# Fitting a nanobody to a DUF4232 protein

Start with a phenylalanine. It sits on a β-strand of our target, a DUF4232 domain-containing protein from an uncultured Jatrophihabitans species, with small side chains and an isoleucine nearby. Our binder is a nanobody of 120 residues. Every structure here is a prediction, and the effect of each sequence change is inferred from the modelled interface, with nothing measured.

The target sequence: MSSAAPRSTCTNVTVRVIRGSAAQGIEFAALQFSNAGKKACELYGYPMATLRLQGKQIGTPAQPATTATSAMKLAPGGTAESRLVDYVSCQAPLSDSVRVVVPGSTIHTVRPAQLRACVLRVGKLGQPE

The starting nanobody: DVQLVESGGGLVQPGGSLRLSCAASGDIFSIYVMGWYRQAPGKQRELVATILEDGLSIYADSVKGRFTISRDNAKNTVYLQMNSLRPEDTAVYYCNANKFRSSGRILDYWGQGTLVTVSS

Co-folded model of the target and the binder:
């Protein structure tokens, strides 16, 4: 009946998506995960990110950009960030939102985001810059 | 902050080959995308190739099949192998790196460029 338990210990996480523009043919967004709980916790793994348009998935979920271990401890109020990169190499429709799953967790949310699902990659967790 | 140093440009005959290198140094954390652009006299700077940390690469149509971009993450160095060179490949080639800031701001870093001349 049960699946493998997520490794992440954070249970109260807020997600923000900050859209950036980039060099010709490449777009970026920051996926930020903040510990909204009262105790330190750890995020482990890569987030899942899937673009949506009018309530439907477009394209495939973002693939991890590396095979490196991705993990980060968060104090209360602490924030981890993963970079979402889209190579705009096709004429895919522009999304209106992104579904983000917190690394190593079942916690998810949908946030506004305008990206194309051409070649979508997600980076390992790190400090916000 | 971030310094990019290109090397490998020069004069070559049509059909020849050159290998460009770009080494990144300084505050290199969060450099996610590196690439090559070129600018011929009287023309706008154009994309040649880009590469992600995992090796995923995008090429301009005009160079596909002739140019290969590769990346050595241990050295923070990107290479452009240019084969079957043509006079229209003559340009100053610039290395580029992108650093993403949490505000959504993208910082672009550029080298000084290396001249490639393909004489006919």
């Amino acid at each position: 009946m049960s699946s493998a338990a997520p490794r992440s210990t954070c249970t109260n996480v807020t997600v923000r998506v900050i859209r950036g523009s980039a060099a010709q043919g490449i777009e970026f967004a920051a996926l930020q995960f903040s510990n909204a709980g009262k105790k330190a916790c750890e995020l482990y793994g890569y987030p899942m990110a899937t673009l949506r348009l009018q309530g439907k998935q477009i394209g495939t979920p973002a693939q991890p950009a590396t095979t490196a271990t991705s993990a980060m401890k968060l104090a209360p109020g602490g924030t981890a960030e993963s970079r979402l990169v889209d190579y705009v190499s096709c004429q895919a429709p522009l999304s209106d939102s992104v579904r983000v799953v917190v690394p190593g967790s079942t916690i998810h949310t949908v946030r506004p985001a305008q990206l194309r699902a051409c070649v979508l990659r997600v980076g390992k967790l790190g400090q916000p810059e | 902050d971030v310094q990019l140093v290109e090397s490998g440009g020069g004069l070559v005959q049509p059909g020849g080959s050159l290998r460009l290198s770009c080494a990144a140094s300084g505050d290199i954390f969060s450099i996610y995308v590196m690439g090559w652009y070129r600018q011929a006299p009287g023309k706008q700077r154009e994309l040649v190739a880009t590469i992600l940390e995992d090796g995923l690469s995008i090429y301009a149509d005009s160079v596909k099949g002739r140019f290969t971009i590769s990346r050595d993450n241990a050295k923070n160095t990107v290479y452009l192998q240019m084969n079957s060179l043509r006079p229209e490949d003559t340009a100053v080639y610039y290395c580029n790196a992108n650093k993403f800031r949490s505000s959504g701001r993208i910082l672009d870093y550029w080298g000084q460029g290396t001249l490639v001349t393909v004489s006919s």

We number each chain sequentially, without an antibody numbering scheme. That phenylalanine is target F28, and the nanobody's CDR3 lies over it. CDR2 reaches target Y87, R121 and the loop around A65, while CDR1 meets target I26, F28 and E129. Mutations are always in the nanobody, and the partners they touch are always the target's. Each candidate is built from, and compared with, the best design so far, which we call the incumbent.

## Candidate 1

We begin with L56M and F100L. In CDR2, L56 rests against target Y87, V119 and R121, while F100 in CDR3 covers F28, A29, A30 and R83.

The modelled interface deteriorates, and no reliable pose emerges. Leucine may be too small to replace the flat ring, though the more flexible methionine could share the blame. We keep the starting design.

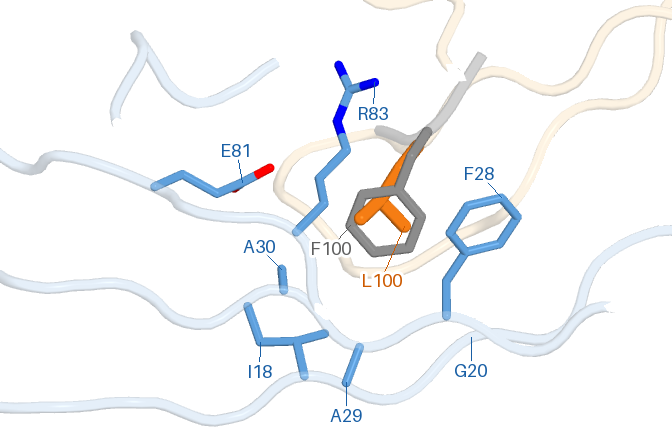
F100L beside target F28, A29, A30 and R83, with the old side chain gray, the new one orange and target residues blue. Dashes in these pictures mark polar contacts in a single prediction; the text goes by what most predictions agree on, which may be fewer bonds.

## Candidate 2

Next come G55F in CDR2 and N98I in CDR3. G55 has no stable partner, and N98 lies against target F28.

Predicted affinity increases sharply. F55 spreads over target A65, T66 and T67, and I98 settles against Q24, which also gains a hydrogen bond from D108 and packing from framework W110. D54 gives up its salt bridge to R121. The added nonpolar surface probably pays for that, although we cannot divide the credit. This is our new incumbent.

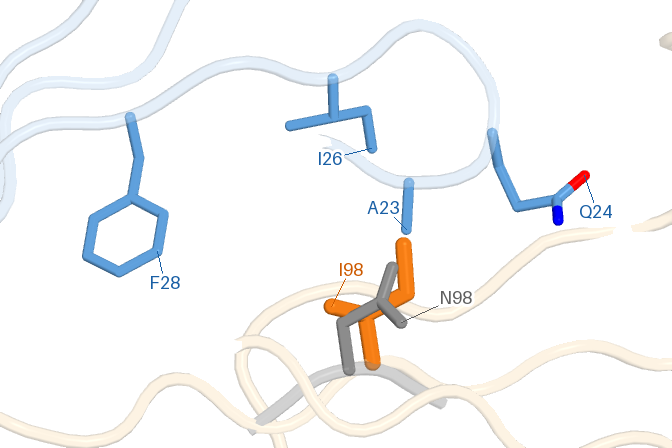
N98I with target A23, Q24, I26 and F28.

## Candidate 3

Now we make V33F, E53D and I106A. V33 in CDR1 touches target I26, and E53 in CDR2 touches T66. I106 in CDR3 lies along S21, A22, A23 and F28, with a backbone hydrogen bond to S21.

This candidate is predicted to bind far worse and has no dependable pose. Alanine removes much of the side chain covering that strand, a plausible cause, but the mutations are not tested separately. The incumbent stays.

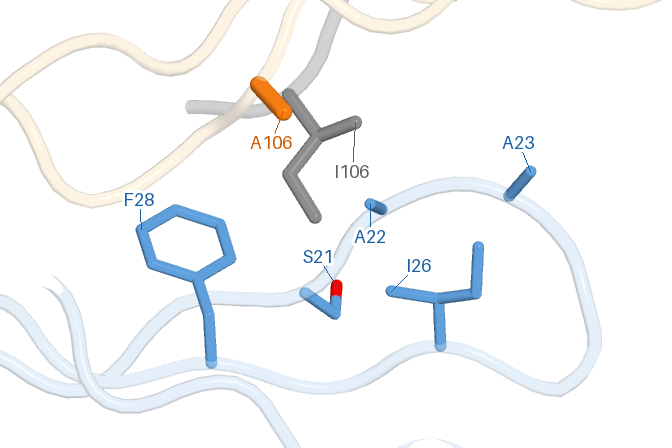
I106A with target S21, A22, A23, I26 and F28.

## Candidate 4

Here I28N and I31R alter CDR1, and D54E alters CDR2. None of the old residues holds a consistent target contact.

Predicted affinity is essentially unchanged. R31 forms a salt bridge with target E129 and a backbone hydrogen bond to R83, but also brings its positive charge near R83's. S30 loses its bond to E129, and N28 and E54 find no lasting partner. Gains and losses seem to cancel, and we carry nothing forward.

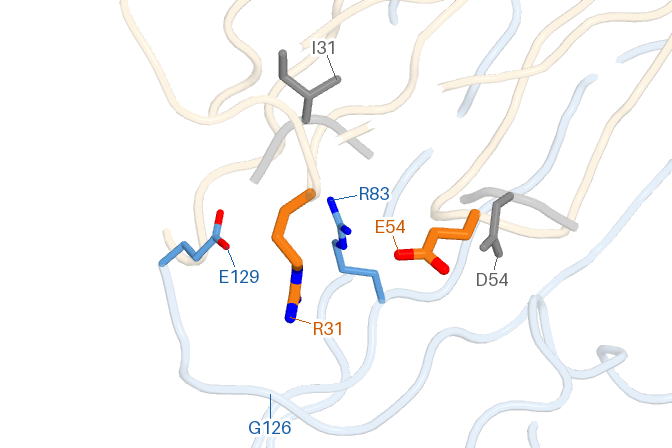
I31R and D54E, with target R83, G126 and E129 drawn.

## Candidate 5

Consider L52I, E53D and K99R. In CDR2, L52 touches target V85 and E53 touches T66, while K99 in CDR3 has no regular partner.

The modelled interface improves. I52 fits against target I26 and Y87, and D53 meets A65 and forms a salt bridge with R121. D54 regains a backbone hydrogen bond with A65, whereas R99 only grazes E129. A better-seated CDR2 is the likely explanation, and E53D, also present in candidate 3, is evidently acceptable in this company. We keep all three mutations.

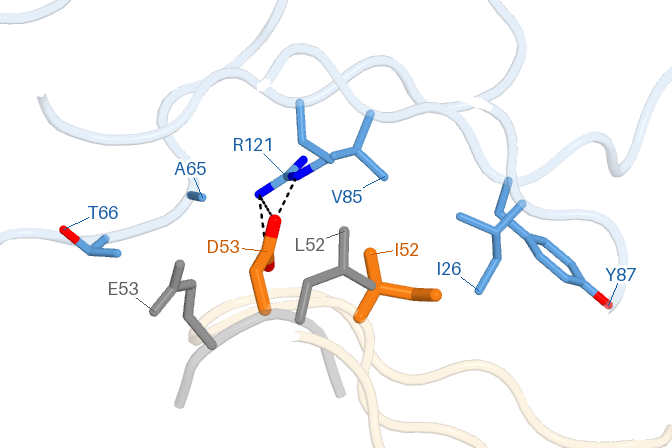
L52I and E53D among target I26, A65, T66, V85, Y87 and R121.

## Candidate 6

We turn to D53W, L56M and D108L. D53 holds the salt bridge to target R121, L56 leans on V119 and R121, and D108 in CDR3 hydrogen-bonds to Q24.

Predicted affinity decreases. W53 lies against A65 and V85, M56 retains only V119, and L108 just brushes A23 and Q24. The backbone bond from D54 to A65 also disappears. Greasy side chains apparently cannot make up for those polar partnerships, so the incumbent stands.

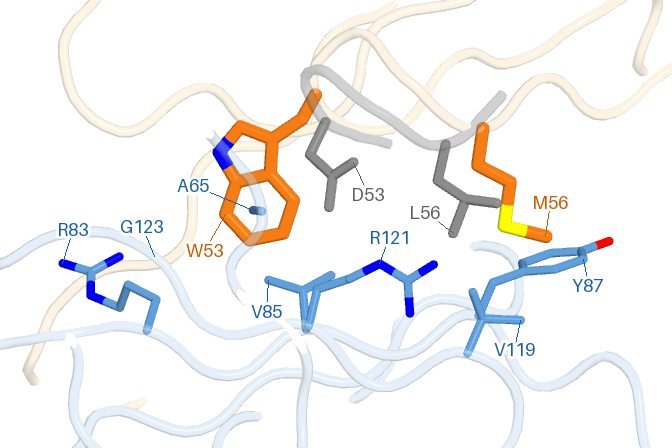
D53W and L56M near target A65, V85, Y87, V119 and R121.

## Candidate 7

Both I98E and R105T fall in CDR3. I98 sits against target Q24, and R105 lightly touches S21 and F28.

The modelled interface deteriorates badly, leaving no trustworthy pose. Since R105 has so little contact, suspicion falls on glutamate, whose charge would be costly to bury at position 98. We retain neither mutation.

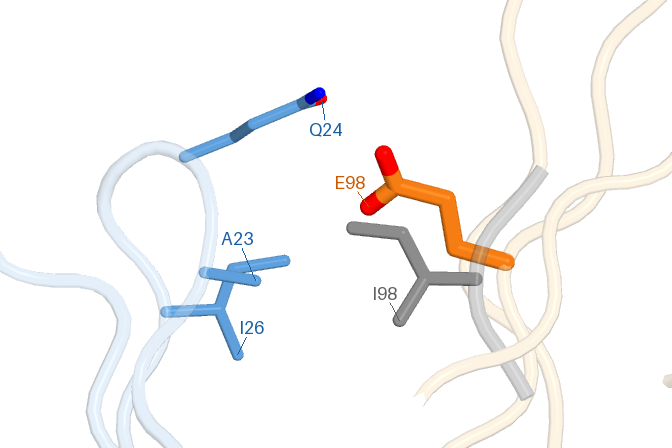
I98E beside target A23, Q24 and I26.

## Candidate 8

This candidate combines S30G, D53R and F100A. S30 in CDR1 hydrogen-bonds to target E129, and D53 pairs with R121. F100 now contacts I26, F28, R83 and V85, with a backbone bond to R83.

Predicted affinity falls steeply. A100 keeps the backbone bond but packs against F28 alone, and G30 scarcely reaches E129. R53 pairs with E129 instead, while CDR2 loses contacts with A65, T66 and Y87. Removing the ring and reversing the charge probably both hurt, and the incumbent remains.

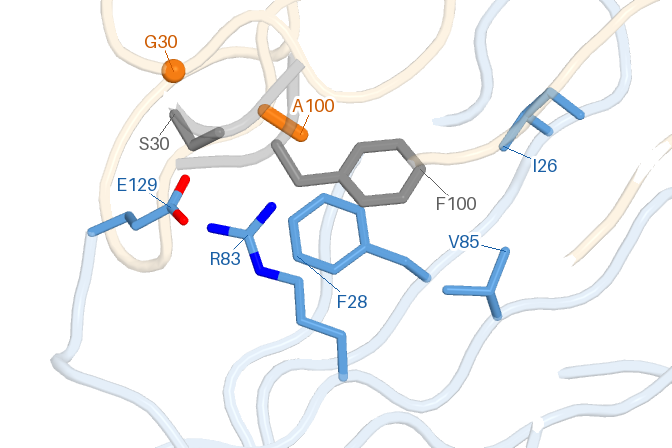
F100A and S30G with target I26, F28, R83, V85 and E129.

## Candidate 9

Take N96S, S103K and R105S, all in CDR3. The old residues make only glancing contacts: N96 with target Q24, S103 with I18 and E129, and R105 with S21 and F28.

The result is predicted to bind much worse. K103 lies against E129, the new serines have no stable partners, and over in CDR2, D53 loses its packing against A65 and R121. The local contacts hardly explain this, though a change in CDR3's shape might. We set these mutations aside.

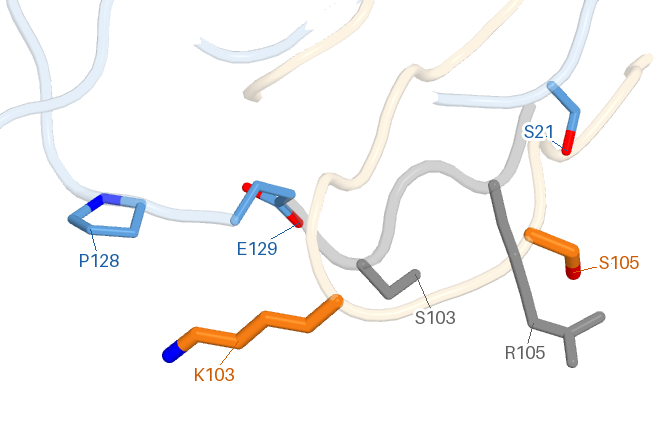
S103K and R105S with target S21, P128 and E129.

## Candidate 10

Now we try Y32I, F55G and I98N. Y32 in CDR1 rests on target R83, F55 covers the loop from P64 to T67, and I98 meets Q24.

Predicted affinity decreases greatly, and no convincing pose is found. Undoing candidate 2's mutations presumably strips away useful packing, although Y32I may contribute too. The incumbent holds.

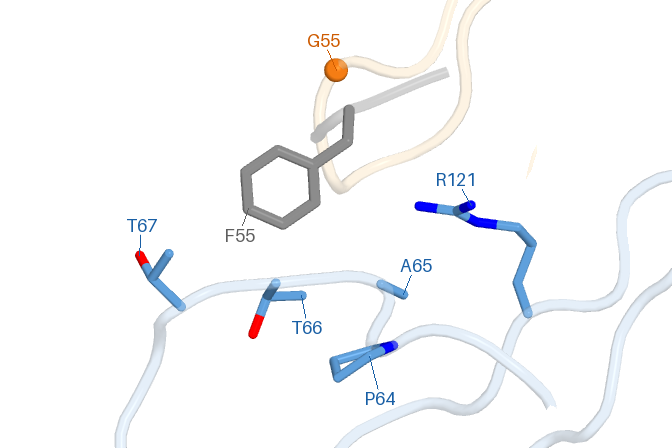
F55G, laid onto the earlier design's pose, with target P64, A65, T66, T67 and R121.

## Candidate 11

Our mutations are D54Y, F100Y and I106L. D54 touches target T66 and bonds to A65 backbone to backbone. F100 sits among I26, F28, R83 and V85, and I106 runs along S21 to A23 and F28.

The modelled interface deteriorates severely. Y54 has no steady partner, and D53 loses its salt bridge. Y100 shifts to F28, A30 and R83, while L106 preserves the packing but loses the backbone bond to S21. A bulky ring at 54 may unseat CDR2, and the hydroxyl at 100 may also fit poorly. None is kept.

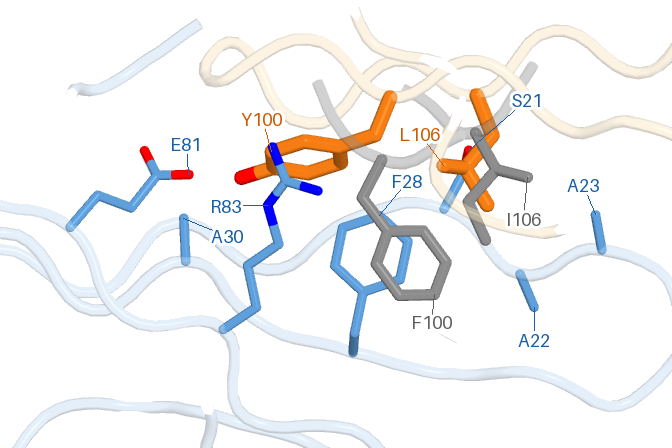
F100Y and I106L with target S21, A22, A23, F28, A30, E81 and R83.

## Candidate 12

We bring together I31R, V33F and D54E. I31 has no consistent contact, V33 touches target I26, and D54 meets A65 and T66.

This combination is predicted to bind better and becomes the incumbent. R31 makes a backbone hydrogen bond to R83, and F33 spans I26, R83 and V85, while F100 moves from R83 toward S21 and A22. The longer E54 keeps the A65 bond and adds hydrogen bonds to T67. Each mutation appeared earlier without a gain, so their value probably depends on the surrounding residues.

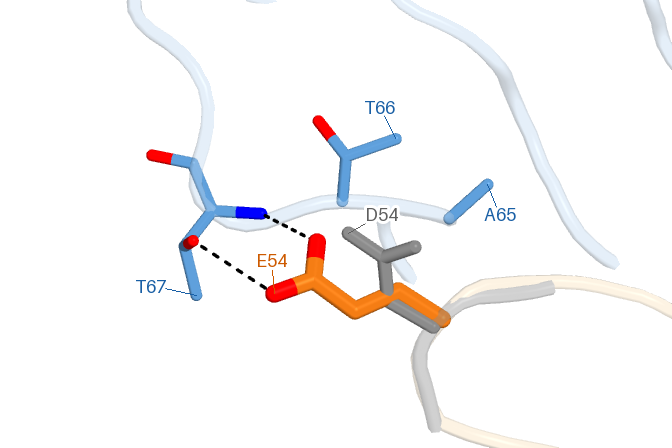
D54E beside target A65, T66 and T67.

## Candidate 13

S30G and R31M are neighbours in CDR1. S30 no longer has a steady partner, and R31 bonds through its backbone to target R83.

Predicted affinity drops markedly. M31 packs against R83 without that bond, F33 loses R83, and G30 remains unengaged. The contacts leave the size of this drop unexplained, although glycine may loosen the loop. We stay with the incumbent.

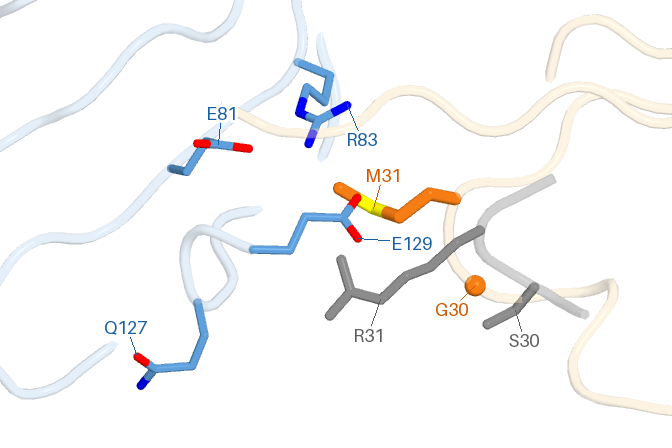
R31M and S30G with target E81, R83, Q127 and E129.

## Candidate 14

Here we have I52V, F55N and S103W. I52 contacts target I26 and Y87, F55 covers A65 to T67, and S103 skims R19.

The modelled interface deteriorates substantially. N55 has no lasting hold on the loop, V52 shifts to Y87, V119 and R121, and F33 loses I26. W103 picks up I18, apparently too little compensation. The pattern again suggests that position 55 benefits from a ring, and we keep the incumbent.

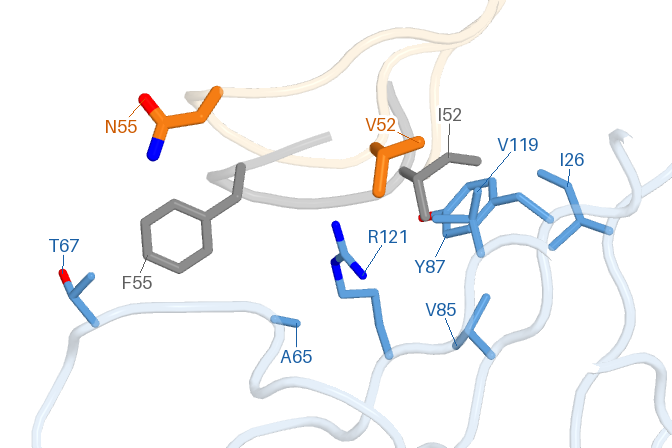
I52V and F55N among target I26, A65, T67, V85, Y87, V119 and R121.

## Candidate 15

We make E54L, R99M and F100L. E54 hydrogen-bonds to target A65 and T67, R99 now forms a salt bridge with E129, and F100 covers S21 to A23, I26 and F28.

The candidate is predicted to bind far worse. L54 disengages, M99 barely reaches E129, and L100 packs against F28 alone, despite a new backbone bond to R83. D53 also loses its salt bridge. Lost polar pairing and reduced packing probably combine, and the incumbent survives.

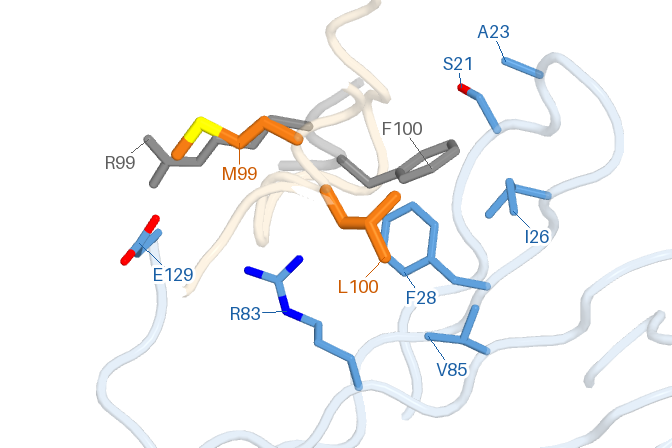
F100L and R99M with target S21, A23, I26, F28, R83, V85 and E129.

## What the target wants

Candidate 12 is the best overall, with a confidently modelled interface and a predicted affinity far above the starting design's. It carries I31R, V33F, L52I, E53D, D54E, G55F, N98I and K99R.

Its sequence: DVQLVESGGGLVQPGGSLRLSCAASGDIFSRYFMGWYRQAPGKQRELVATIIDEFLSIYADSVKGRFTISRDNAKNTVYLQMNSLRPEDTAVYYCNAIRFRSSGRILDYWGQGTLVTVSS

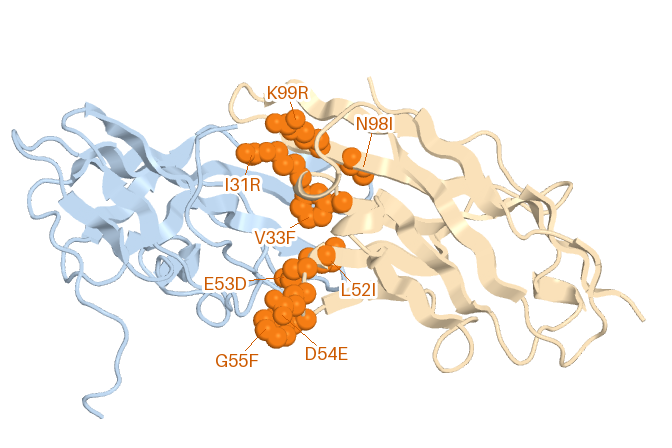
The final complex, with the target pale blue, the nanobody pale orange and side chains that differ from the start as orange spheres.

Because mutations came in groups, our lessons about single positions are inferences. The predictions favor a nonpolar core, with phenylalanine at nanobody position 100 over target I26 and F28, and another at 33 against I26, R83 and V85. They favor isoleucines at 52 by target Y87, at 98 by Q24 and at 106 along S21 to A23, plus a phenylalanine at 55 over A65 to T67 and leucine at 56 against V119 and R121.

Around that core, they favor matched polar partners: nanobody D53 for target R121, E54 for T67, R99 for E129 and D108 for Q24, with R31's backbone bonding to R83. They weigh against shrinking the rings at 55 and 100, burying a charge at 98, reversing the charge at 53, or trading the acidic side chains at 53, 54 and 108 for hydrophobic bulk.